# Side-chain swaps in a minibinder against Treponema Cmr5

The target is the CRISPR type III-B/RAMP module-associated protein Cmr5 from Treponema.

Target sequence: MAIQTKQQKRAEFALKSLDKYKDSGVPSTYATFIVGMPNMILSNGLGQSLAFLKAKSSKKEREFVFGILKSYLQKEFSSSFANVKDDFDFLSRINSISQSEYIKMQEEVLRMLEWLKRYARAFEGAKDSEQ

Starting binder: DEEDLLSEEIILRRFAQFLRFAERNADLFDGDGEDDISDYLKTLIQMQKAAGLGSEIYREFMRMIREFLRAHQ

Folding the sequences together gives this model.
């Protein structure tokens, strides 16, 4: 069934995105940040949220989430990101697409993030031990 | 029939929304404040350079940046 297949793909991507923490558990700071990402995107928009994450990527949880969202969008909307040269080109593509495509990208990201936040909570490790 | 083409006016409107994001979410730019906002503005500048916009649009977006900085000094 097509809808279950999409949910399986979203769930699989979200789970694989946390694979580096399978042994140590997801840091509590990362889990808390991931849980807040859907609201940031809903309140401010996909492009604005991604630009903020890139600009603040010196903070590890922001770099981590930026990479997950970038990889997911490049995978699911590959024609929109053909021959992307760097992260700024990636961001510029999102700013330049039609409104209908922008809405599709935002909805898809939000649906994947529902799985990501569930897994981040389920696999959350010991609090603040990863200093 | 390329319905994906985007007018220069829409690009500038979206850019204004990026600056509004910084105003609405100033608390997310904690730390040294000015450095965090500066990093965000540098990212926006690099994003627009990557888009290859014409000189007139780039000049207008730089004007918007300068006005933003004056309003938030």

All structures and binding effects here are computed predictions, and none has been measured.

## T43V/Q46R

This mutant scores above the starting binder and becomes the parent sequence, the best design so far and the base for further swaps. Both positions lie in binder helix 3. V43 keeps threonine's contacts with target K54, A55 and F88 and adds A51, while R46 rests against F88 as glutamine did. Trading a hydroxyl for a methyl plausibly suits this largely nonpolar patch, though either swap could account for the gain.

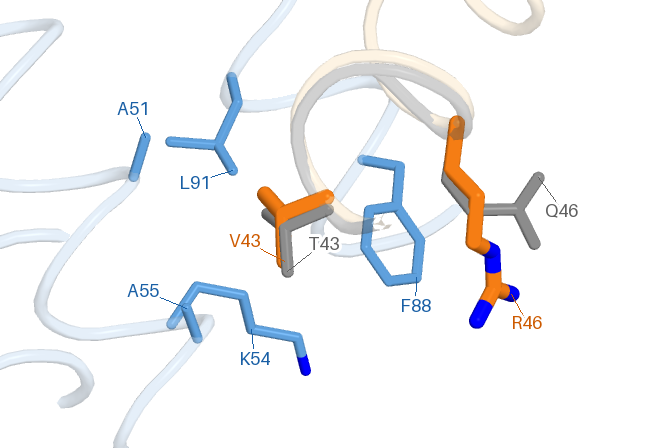
T43V/Q46R beside target A51, K54, A55, F88 and L91, with old side chains gray, new ones orange and target residues blue. Each close-up shows one of several predicted models, with close polar atoms joined by dashes; the text goes by what most predictions agree on, which may be fewer bonds.

## F18L/G31E/Y40F

Predicted affinity is higher, and all three swaps carry forward. In helix 2, glycine had no steady contact, whereas E31 forms salt bridges with target K56 and R62. F40 in helix 3 keeps tyrosine's contacts with target A51, F52 and A55. In helix 1, the smaller L18 retains target Q48 but gives up G47, A51 and N95, and binder Q17 loses its hydrogen bond to Q48. The new charge pairing may outweigh those losses, but it is not tested alone.

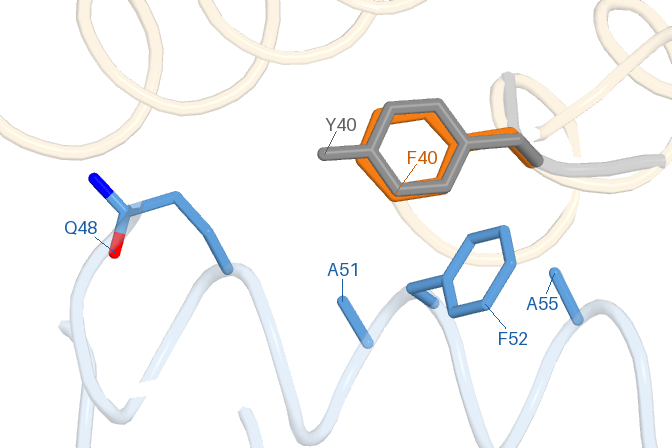
Y40F with target Q48, A51, F52 and A55.

## I10H/R14N/D32N

This mutant scores far below the parent sequence. R14, in helix 1, hydrogen-bonds to the target backbone at I94, N95 and I97, bonds to Q99, and lies against N95 and Y102. The shorter asparagine keeps only the N95 backbone bond. H10 loses isoleucine's faint contact with target residues 95–98, and neutralizing loop residue D32 removes a salt bridge to target K59. Elsewhere, the binder's F21 loses target M40 and its E31 loses K56, while its L6 gains I97.

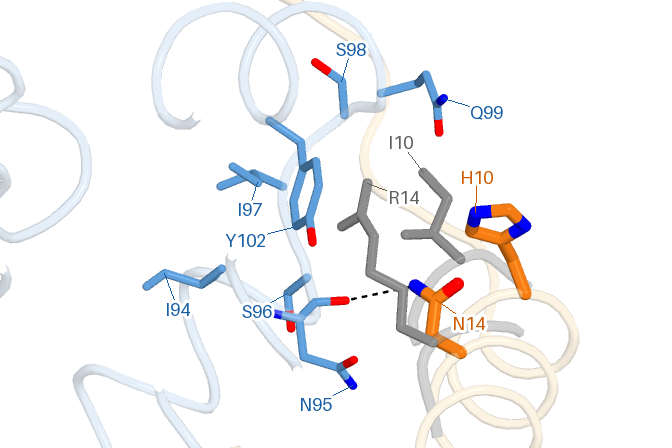
R14N and I10H with target I94 through Q99 and Y102.

## R14N/D32N

With I10 left in place, predicted affinity is still much lower than that of the parent sequence. N14 again holds only the backbone of target N95, and N32 merely grazes K59. The histidine is therefore not needed for a large drop. The lost arginine network, the lost salt bridge or both are the likely cause.

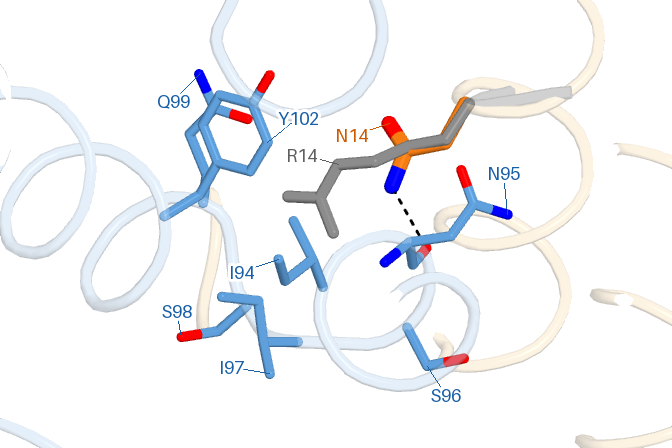
R14N with target I94 through Q99 and Y102.

## L28A/A50S

These swaps are expected to reduce affinity sharply. A28 in helix 2 still meets target F52, while S50 in helix 3 keeps D89 but loses F88. Binder F21 also loses target M40, and binder N25 loses its hydrogen bond to N44. Shrinking the leucine may loosen the neighboring nonpolar cluster, although the serine could contribute too.

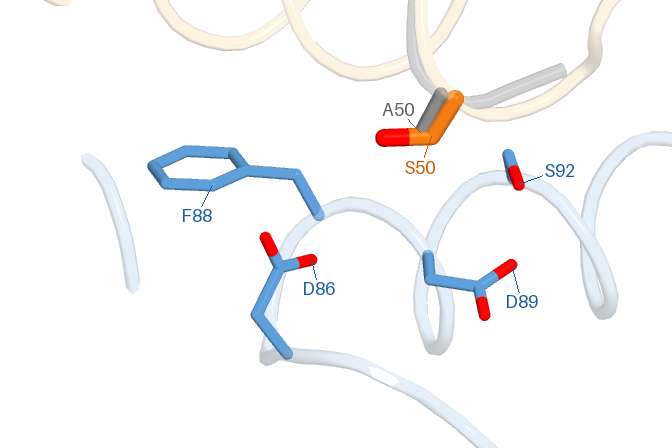
A50S with target D86, F88, D89 and S92.

## R14Y/D39E

The mutant is far inferior by the score, and no reliable complex is predicted, so its contacts cannot be read. Tyrosine lacks the flexible reach and multiple hydrogen-bond donors that arginine offers the target backbone around N95. That makes it a likelier culprit than the conservative swap at D39, a helix 3 residue that only brushes target A55.

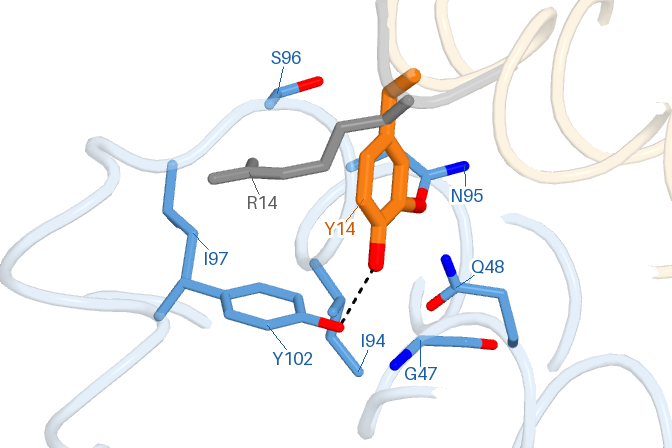
R14Y with target G47, Q48, I94 through I97 and Y102.

## F15I/A50L

Predicted affinity falls steeply, and the binder's placement is uncertain. In the parent sequence, F15 in helix 1 scarcely reaches target N95, while A50 sits against F88 and D89. Leucine may be too bulky there, or losing the phenylalanine may disturb the binder's own fold.

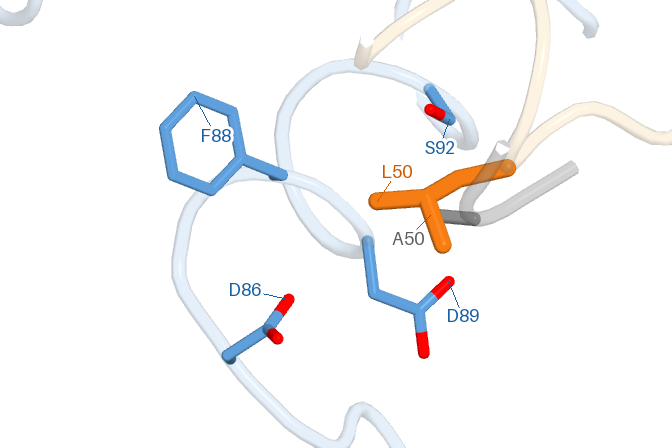
A50L with target D86, F88, D89 and S92.

## R14Y/D39M

This pair is predicted to be very harmful, again leaving no trustworthy bound structure. Tyrosine at binder position 14 fares badly whether position 39 is acidic or nonpolar. That points toward the shared swap and the loss of arginine's bonds around target N95.

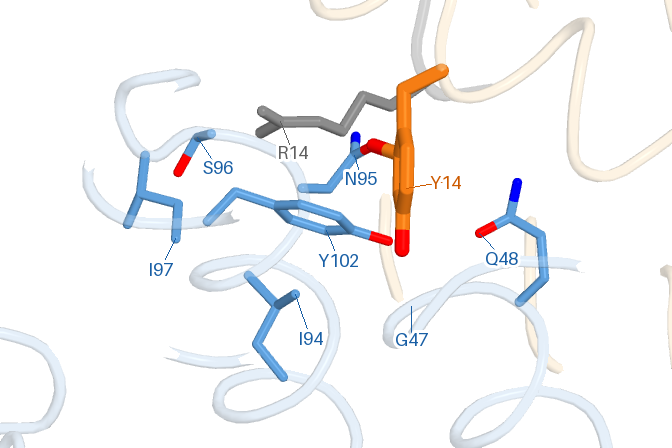
R14Y with target G47, Q48, I94 through I97 and Y102.

## R14N/L28F/D32N

The mutant scores far below the parent sequence. Adding a larger ring where binder L28 meets target F52 does not rescue R14N/D32N. The pair alone still gave a readable interface, whereas this model is too uncertain to interpret, hinting that phenylalanine fits poorly.

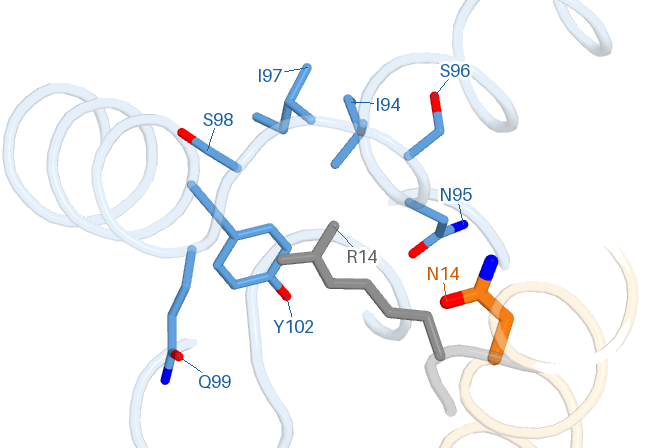
R14N with target I94 through Q99 and Y102.

## S7K/A51S

These swaps are expected to enhance affinity, and the mutant becomes the parent sequence. In helix 1, K7 lightly brushes target S96, where serine had no steady contact. In helix 3, binder S51 skims target S92 just as alanine did. Such marginal contacts do not explain the gain.

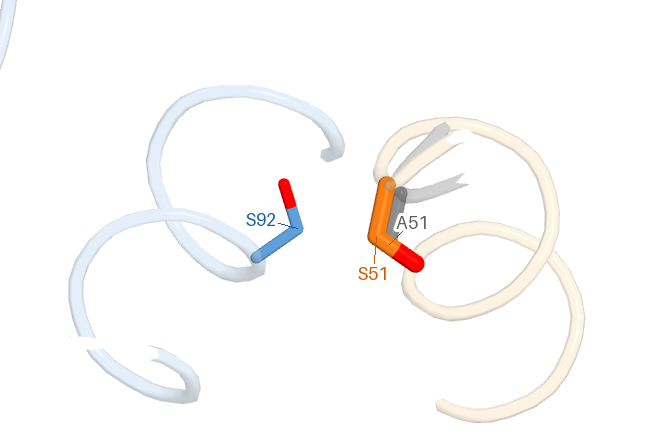
Binder A51S with target S92.

## L18N/F21Y/D32Y

Predicted affinity is far lower, with no dependable binding geometry. In the parent sequence, L18 lies against target Q48, and F21, also in helix 1, nestles among M40, N44, Q48 and F52. The swaps put polar groups into this cluster, where shedding water may be costly. D32 now only grazes target K56 and K59, but a bulky tyrosine in that loop could also matter.

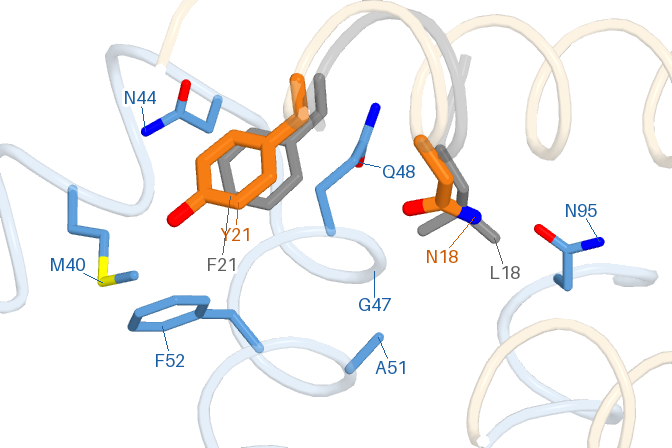
F21Y and L18N with target M40, N44, G47, Q48, A51, F52 and N95.

## I10Y/R14N/D39A

This combination is predicted to be harmless, scoring about level with the parent sequence, which is retained. N14 again keeps only the backbone bond to target N95. However, Y10 hydrogen-bonds to the backbone of target I97 and Q99 and leans on Q99, where isoleucine made only glancing contact nearby. A39 brushes target A55 as aspartate did. Tyrosine may be making up for the missing arginine by engaging the same stretch from one helical turn away.

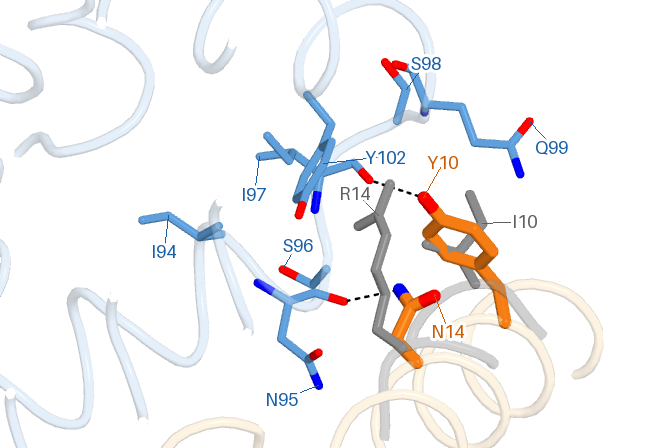
R14N and I10Y with target I94 through Q99 and Y102.

## F21W/F29L/M47F

The mutant is far inferior by the score and cannot be placed reliably on the target. In the parent sequence, F21 and helix 2 residue F29 both contact target F52, while M47 in helix 3 lies along L91, S92 and N95. All the replacements are hydrophobic, so shape is the probable problem: tryptophan is larger, leucine smaller, and phenylalanine stiffer than methionine.

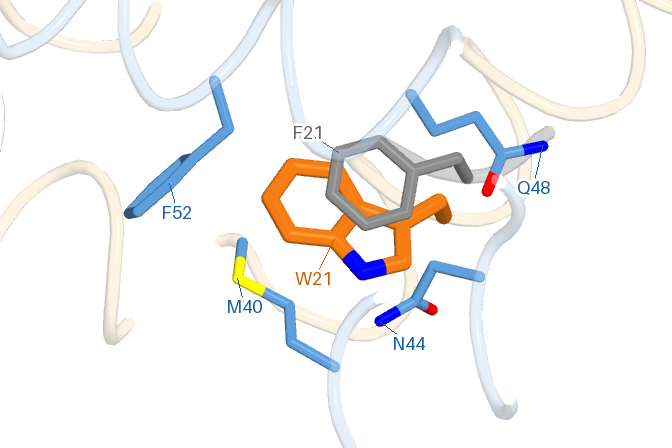
F21W with target M40, N44, Q48 and F52.

## R14N/A50S

Predicted affinity is lower than that of the parent sequence. S50 preserves alanine's contact with target D89, while N14 is again reduced to the N95 backbone bond. With no tyrosine at position 10 to compensate, the missing arginine is the more evident explanation.

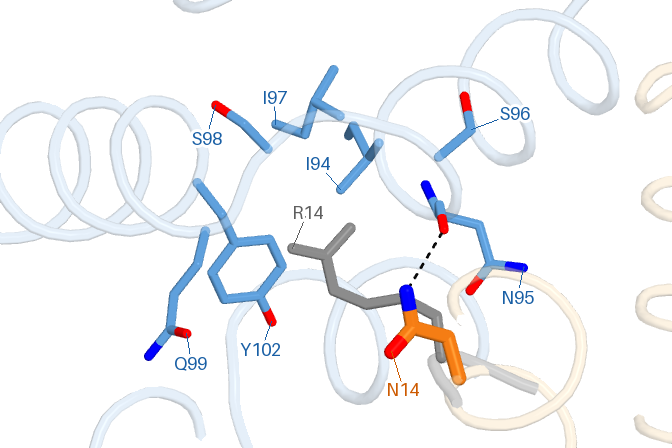
R14N with target I94 through Q99 and Y102.

## Q17K/L28F/E34Q

These swaps are expected to reduce affinity greatly. K17 in helix 1 grazes target Q48 as glutamine did, and loop position 34 has no steady contact either way. F28 keeps target F52 but loses leucine's contact with M40, and binder F21 loses M40 too. The ring may disrupt that cluster, though the two charge changes could also play a part.

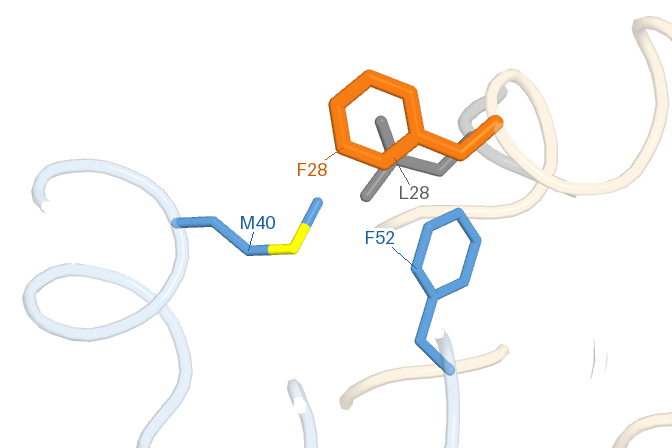
L28F with target M40 and F52.

## R14N/L18A/F21M

The mutant scores far below the parent sequence and yields no credible complex. It shortens the arginine that reaches the backbone around target N95, trims the leucine against Q48 and removes the ring beside M40 and F52. Weakening all these helix 1 contacts together probably leaves too little to position the binder.

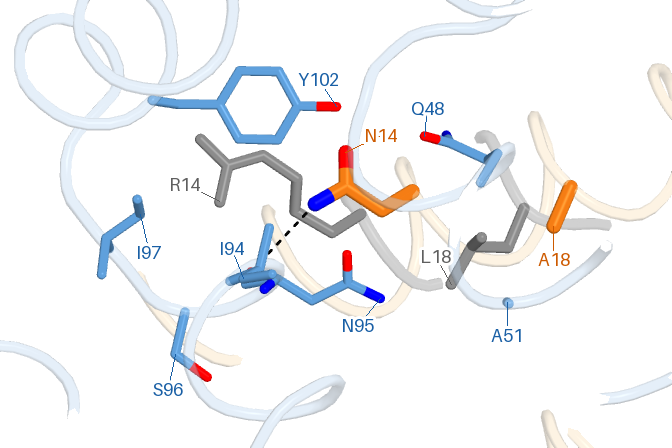
R14N and L18A with target Q48, A51, I94 through I97 and Y102.

## The resulting design

The best design is S7K/F18L/G31E/Y40F/T43V/Q46R/A51S. It scores far above the starting binder, and its interface is predicted with confidence.

Final sequence: DEEDLLKEEIILRRFAQLLRFAERNADLFDEDGEDDISDFLKVLIRMQKASGLGSEIYREFMRMIREFLRAHQ

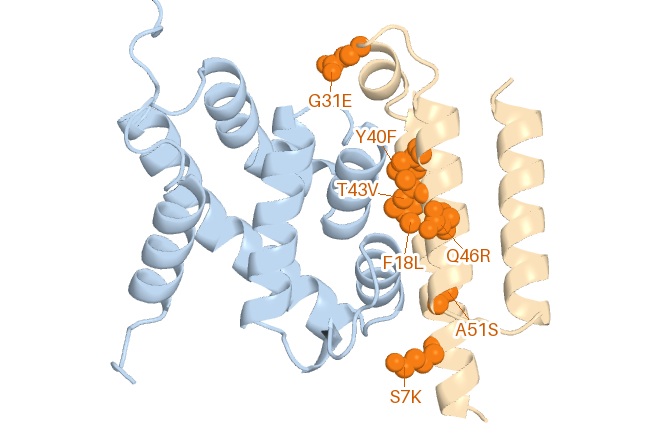
The final complex, with the target pale blue, the binder pale orange and side chains that differ from the start as orange spheres.

## What the predictions favor against Cmr5

The predictions favor a long hydrogen-bond donor at binder position 14, where arginine engages the target backbone at I94, N95 and I97, along with Q99 and Y102. Asparagine holds level only in the mutant that also carries I10Y and D39A.

Around target M40, Q48, A51, F52 and A55, they favor closely fitted nonpolar side chains: binder L18, F21, L28, F29, F40 and V43. Binder M47 covers target L91, S92 and N95, R46 lies against F88, and a small A50 sits by D89. Polar partners complete the interface, with binder E31 paired to target R62, D36 to K56 and N25 to N44.

The swaps to avoid are tyrosine or uncompensated asparagine at binder position 14, resizing L28, and replacing F21 or A50. Neutralizing D32 and putting a polar or tiny residue at 18 also appear only in mutants that score lower. Every swap was tested alongside others, so these preferences are inferences from combinations.